Side-chain changes in a minibinder against YoeB

Target, the putative mRNA interferase YoeB from Bacteroidota: MYNIDFTSYALEDLAKLKKSEPKAFKKVTKLIEELRTHPEMGTGHPKPLGSNRVGEWSRKITDKHRLIYTIDNEQIIVLVISAYGHYDDK

Starting design, a 67-residue minibinder: QLTENPWDVVLAVLNAESSAELRRIRREFKRVWAGSSMSREQIRMFEQLIAKIMRELEAEEAARALQ

Folding the sequences together gives this model.
Amino acid sequence: MYNIDFTSYALEDLAKLKKSEPKAFKKVTKLIEELRTHPEMGTGHPKPLGSNRVGEWSRKITDKHRLIYTIDNEQIIVLVISAYGHYDDK
Amino acid sequence: QLTENPWDVVLAVLNAESSAELRRIRREFKRVWAGSSMSREQIRMFEQLIAKIMRELEAEEAARALQ
């Protein structure tokens, strides 16, 4: 099983979702639970990012929000980087 | 139930429904912290999250008391 670690940005994002978007919060909790066992597959269309974000992964929370994380298969750790907004969103 | 996985702490804190419940979670976290391999940075981040949620719950409870 992977330990799930968080940036401070990710914790703020999760708190914001819990407070203002409960459906998105329910979805992101399901996605994060999957990261414990299968961080590269499952719901939310997990995909590796390219360009300036190589090494990061994305899963869809909602049309507006993405879960961004990295996977360390040597230490068996997933780092959740952010959970609010879209990385290309303007 | 709190474990070594940081996600369990985050989930418990974010789902707390009262300041009293969050105080119980904080006490349990301190016990787990004393015997765990969590880094000082992880502990600091969780303490900051708990403080944020505590302020929000206390503000909400105070507002409700005003009718």
């Amino acid at each position: 099983m992977y330990n799930i670690d968080f940036t401070s940005y990710a914790l703020e994002d999760l708190a914001k979702l819990k407070k203002s978007e409960p459906k998105a919060f329910k979805k992101v909790t399901k996605l994060i639970e999957e990261l414990r066992t299968h961080p590269e597959m499952g719901t939310g269309h997990p995909k590796p990012l390219g360009s300036n974000r190589v090494g990061e992964w994305s899963r869809k929370i909602t049309d507006k929000h993405r879960l961004i994380y990295t996977i360390d298969n040597e230490q068996i750790i997933v780092l959740v980087i952010s959970a609010y907004g879209h990385y290309d969103d303007k | 139930q709190l474990t070594e996985n940081p996600w369990d702490v985050v989930l418990a804190v974010l789902n707390a429904e009262s300041s009293a419940e969050l105080r119980r979670i904080r006490r349990e976290f301190k016990r787990v912290w004393a015997g765990s391999s969590m880094s000082r940075e992880q502990i600091r981040m969780f303490e900051q999250l708990i403080a944020k949620i505590m302020r929000e719950l206390e503000a909400e409870e105070a507002a409700r008391a005003l009718q």

The site combined a target strand, carrying I4, D5 and F6, with the neighbouring helical surface. Binder helix 1 laid P6, W7, V10 and L14 across this largely hydrophobic patch, while helix 3 reached target D5, T7, S8, L11 and A15. All structures and binding outcomes here were computed, not measured. Each candidate was made from the best design up to that point, called the working design, and compared with it.

1. N5→E/L11→V was predicted to impair binding. Binder N5, in the loop before helix 1, had hydrogen-bonded to the backbone of target Y2 and I4; glutamate exchanged those bonds for a salt bridge with target R36. In helix 1, the shorter valine gave up leucine's faint contact with target F25 and T29. Binder P6 and W7 also came away from target I4, suggesting that the salt bridge was a poor substitute for a grip on the strand. Neither mutation was kept.

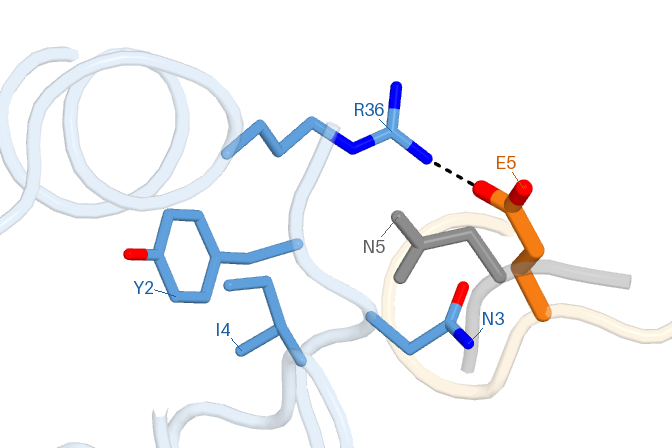
Binder N5→E beside target Y2, N3, I4 and R36, with the old side chain gray, the new one orange and target residues blue. The close-ups each come from a single predicted structure, whose polar contacts are dashed; the text goes by what most predictions agree on, which may be fewer bonds.

2. Judged against the working design, the N5→F/M45→Q variant's predicted hold on the target was far looser. Phenylalanine, lacking asparagine's amide, lost the bonds to the target backbone and found no lasting contact. In helix 3, M45 had rested against target T7, S8 and L11, whereas the more polar glutamine only grazed that surface. Binder L11 gained packing against target T29, but two separate footholds had weakened, and either could explain the result. The starting design stayed.

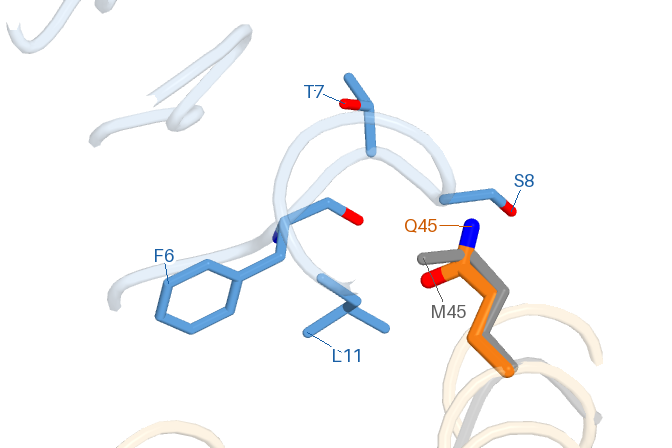
Binder M45→Q beside target F6, T7, S8 and L11.

3. L14→Y/L49→K was predicted to make a far poorer binder. Tyrosine preserved helix 1's packing against target L14, A15 and F25 and added a hydrogen bond to the backbone of target L11. In helix 3, lysine replaced a marginal leucine contact with a salt bridge to target E12. However, binder P6 lost target F6, and binder M45 lost target L11. Accommodating the new polar groups may have disturbed the surrounding hydrophobic fit. Both mutations were dropped.

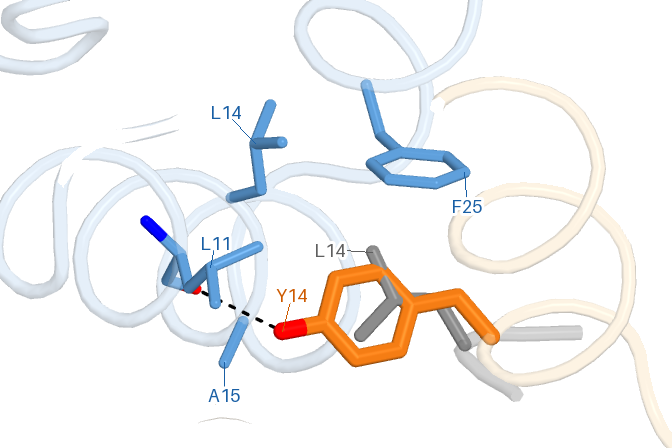
Binder L14→Y among target L11, L14, A15 and F25.

4. The short version for P6→V/W7→Y: much worse predicted binding. At the start of helix 1, valine retained proline's contact with target F6 but not I4. Tryptophan had lain against target I4, F6, T29 and I32 while hydrogen-bonding to E33. Tyrosine kept much of that packing and reached target R36, but bonded to the T29 backbone instead of E33. The broad indole and its NH donor plausibly suited this surface better, although losing the rigid proline may also have mattered. The pair was discarded.

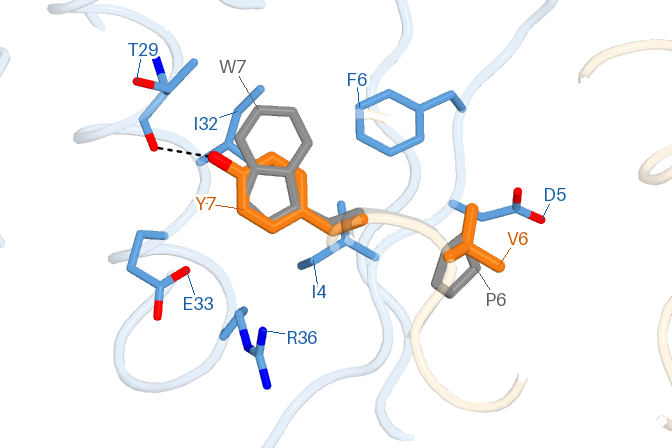
Binder P6→V/W7→Y with target I4, F6, T29, I32, E33 and R36.

5. L11→K was predicted to improve binding. This helix 1 leucine had only skimmed target F25 and T29, whereas lysine formed a salt bridge with target E33. Binder W7 also gained a backbone-to-backbone hydrogen bond with target I4. These gains apparently outweighed lysine's proximity to the positive target R36 and the loss of binder N15's bond to target K18. This candidate became the working design.

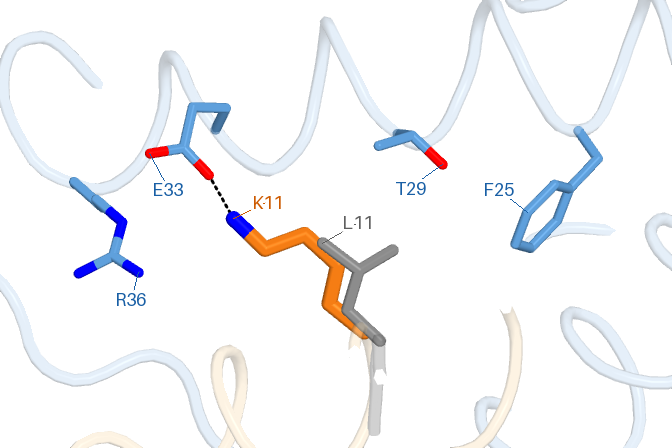
Binder L11→K near target F25, T29, E33 and R36.

6. With M45→L, the modelled hold on the target was about as firm as the working design's. Methionine had spanned target T7, S8 and L11, while the shorter, branched leucine packed only against S8. Methionine's full reach therefore seemed dispensable, at least when the replacement was hydrophobic. The working design was unchanged.

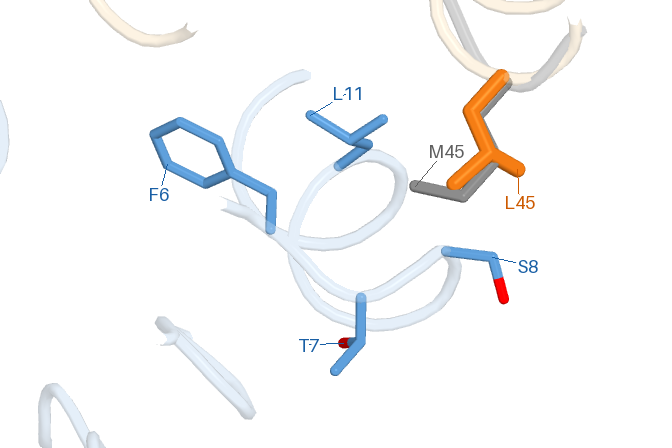
Binder M45→L beside target F6, T7, S8 and L11.

7. Against the working design, M38→N/M45→L was predicted to give a better binder. Leucine again packed only against target S8. In the loop before helix 3, M38 had made no stable contact, and asparagine just brushed target N3. Binder N15 regained its bond to target K18, and binder Q42 gained packing against target D5 and a bond to the F6 backbone, though some helix 1 contacts lapsed. Since M45→L alone had been neutral, M38→N appeared to make the difference, at least alongside leucine. Both were carried forward.

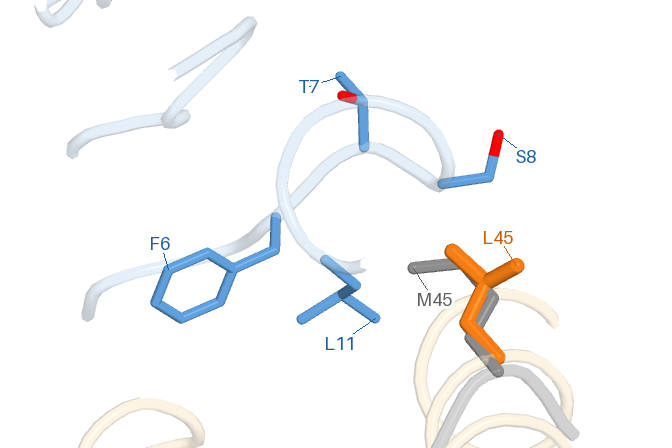
Binder M45→L, from M38→N/M45→L, with target F6, T7, S8 and L11.

8. For N15→E, the computed result was worse binding. The helix 1 asparagine had hydrogen-bonded to target K18; glutamate lay against target F25 instead of pairing with that lysine. Binder K11 also lost its salt bridge to target E33. Because candidate 5 had come out ahead without the K18 bond, the lost bridge or the placement of a carboxylate on a hydrophobic ring seemed the better explanation. N15 was retained.

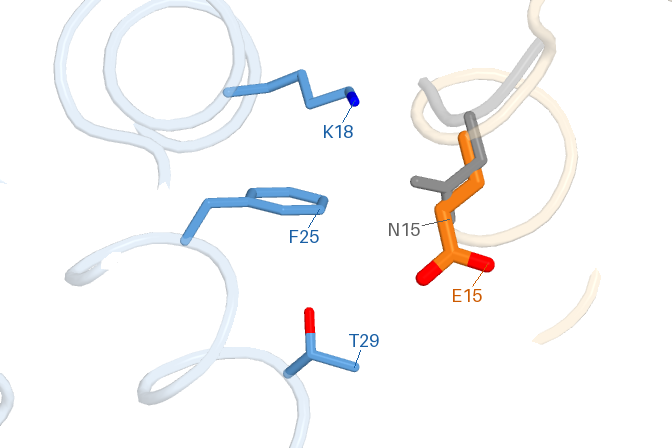
Binder N15→E near target K18, F25 and T29.

9. V10→F/Q42→H was predicted to impair binding severely. In helix 1, phenylalanine extended valine's contact with target F6 to target L11. In helix 3, histidine stayed against target D5 but hydrogen-bonded to it instead of the F6 backbone. Meanwhile, binder P6 lost target F6, and binder F46 lost target F6 and L11. The larger ring at position 10 may have crowded out its neighbours, although the histidine's share could not be separated. Neither mutation was kept.

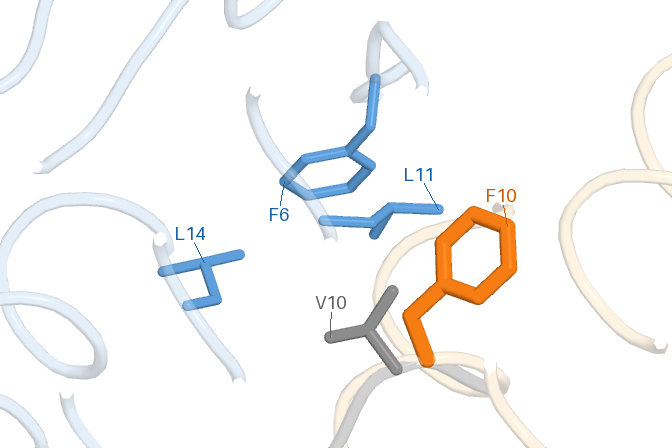
Binder V10→F with target F6, L11 and L14.

10. Compared with the working design, the S37→K/F46→L variant had a firmer predicted hold. Loop position 37 made no lasting target contact as either residue. In helix 3, F46 had packed against target F6 and L11, while leucine only grazed L11, and binder V10 regained its own contact with that target residue. Removing bulk may have let helix 1 settle, but the contacts did not clearly explain the gain or assign it to either mutation. Both entered the working design.

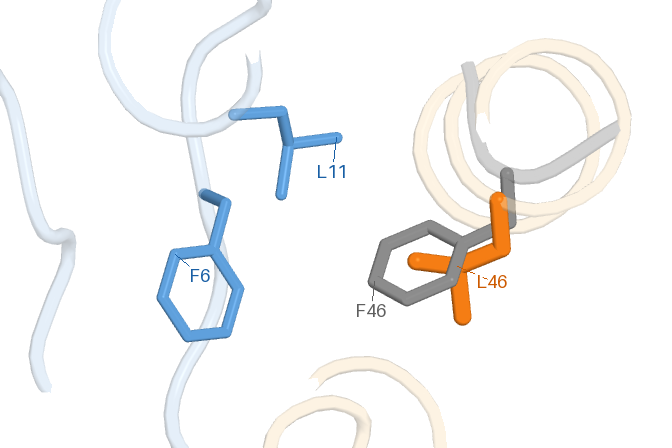
Binder F46→L beside target F6 and L11.

11. L45→F/L49→I was predicted to leave binding essentially unchanged. Along helix 3, phenylalanine added target T7 to the existing S8 contact, and isoleucine packed against target L11 and E12 where leucine had scarcely reached L11. Binder K52 also formed a salt bridge with target E12. These extra contacts brought no evident benefit, for reasons that remained unclear, and the pair was not adopted.

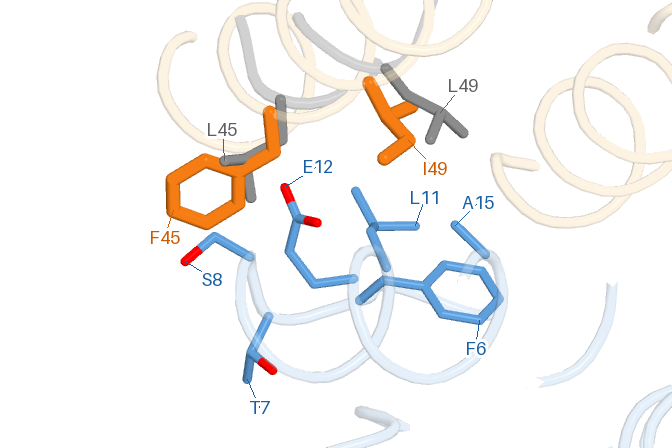
Binder L45→F/L49→I along target F6, T7, S8, L11, E12 and A15.

12. The verdict on I50→F: no predicted change in binding. Neither isoleucine nor phenylalanine at this helix 3 position engaged the target consistently, so the added aromatic surface presumably had nothing to contribute to the interface. The working design kept I50.

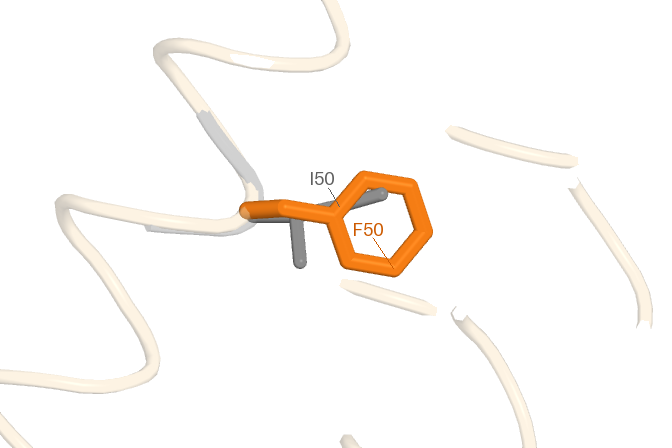
Binder I50→F, with no target residue close enough to be drawn.

13. P6→T/Q42→D was computed to weaken binding. Like valine earlier, threonine at position 6 held target F6 but lost I4. Aspartate gave up glutamine's packing against target D5 and its bond to the F6 backbone, and put a negative charge beside the acidic D5. Binder N5 also lost its contacts with target Y2, N3 and I4. Charge repulsion, the loss of proline, or both may have loosened the binder along the strand. The pair was dropped.

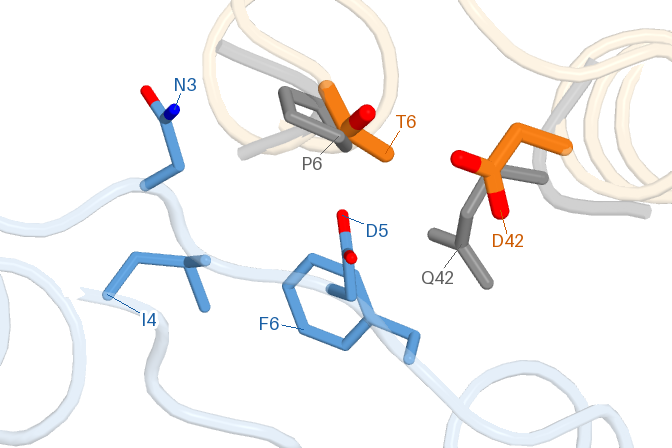
Binder P6→T/Q42→D beside target N3, I4, D5 and F6.

14. The L46→S/E56→D variant's computed hold was neither clearly firmer nor looser than the working design's. Both helix 3 side chains became shorter: serine lost leucine's light touch on target L11, and aspartate lost glutamate's salt bridge with target K19. Neither contact seemed essential, perhaps because the first was slight and the second competed with water. The working design stayed as it was.

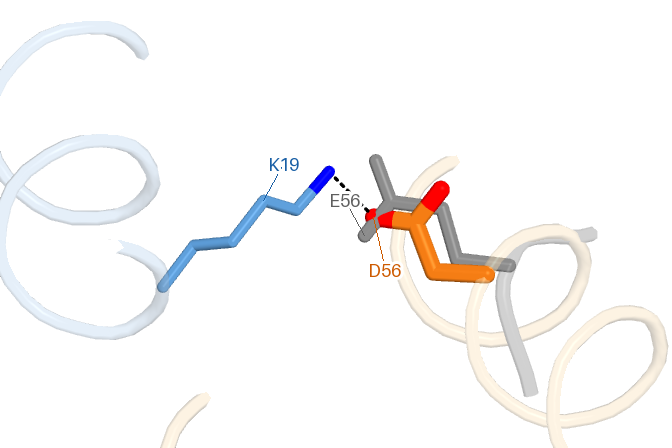
Binder E56→D with target K19.

15. Against the working design, W7→N/Q42→Y was predicted to yield a much poorer binder. W7 had covered target I4, F6, T29 and I32 and bonded to E33, while Q42 had engaged target D5 and the F6 backbone. The variant could not be placed reliably on the target, so its new contacts were unknown. Replacing a large indole with a small amide plausibly removed a central anchor, though tyrosine may also have fitted badly. Neither mutation was kept.

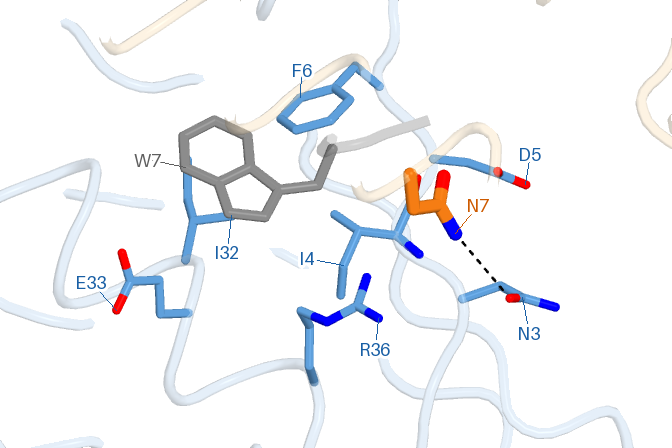
Binder W7→N with target N3, I4, D5, F6, I32, E33 and R36.

16. In brief, K30→R made no difference to predicted binding. This helix 2 mutation preserved the positive charge, and neither side chain made a sustained contact with the target, consistent with a position outside the interface. The working design kept K30.

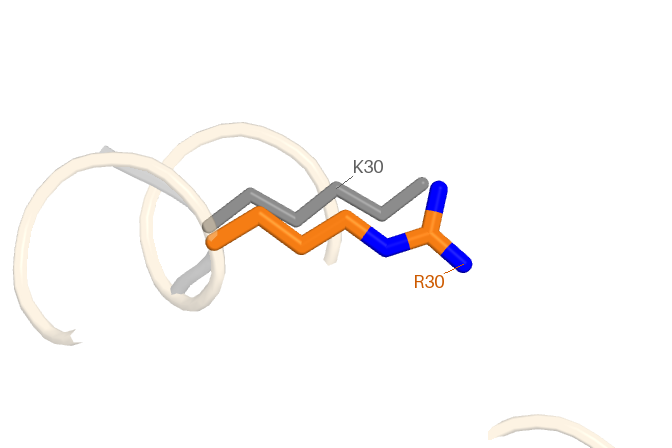
Binder K30→R, with no target residue near enough to be shown.

The best design overall was candidate 10, carrying L11→K/S37→K/M38→N/M45→L/F46→L. Its predicted binding was far better than the starting design's, and its interface was modelled with confidence.

Final sequence: QLTENPWDVVKAVLNAESSAELRRIRREFKRVWAGSKNSREQIRLLEQLIAKIMRELEAEEAARALQ

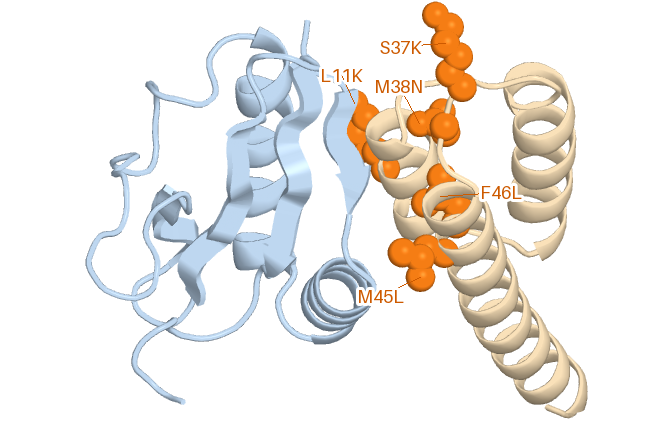
The whole final complex, with the target pale blue, the binder pale orange and side chains that differ from the start as orange spheres.

The predictions favored a binder whose helix 1 carried the hydrophobic interface: P6 over target I4 and F6, the large W7 between the target strand and T29, I32 and E33, a compact V10 against target F6 and L11, and L14 against target L14, A15 and F25. Every candidate altering these positions fared worse, although each carried a second mutation.

Around that core, the predictions favored well-placed charges and neutral amides. Binder K11, paired with target E33, and binder N15, bonded to target K18, had support from single mutations; binder D8 paired with target R36 but was never varied. Along the target strand, binder N5 bonded to the backbone of Y2 and I4, binder Q42 to that of F6, and, in the final model, binder N38 to target N3. Helix 3 was otherwise fairly tolerant, with leucine sufficient at positions 45 and 46.

The changes to avoid, as far as these predictions could separate them, were shrinking binder W7, replacing P6 or the amides at positions 5, 15 and 42, putting aromatic rings at positions 10 or 14, and setting an acid beside target D5. New contacts elsewhere did not by themselves ensure better predicted binding.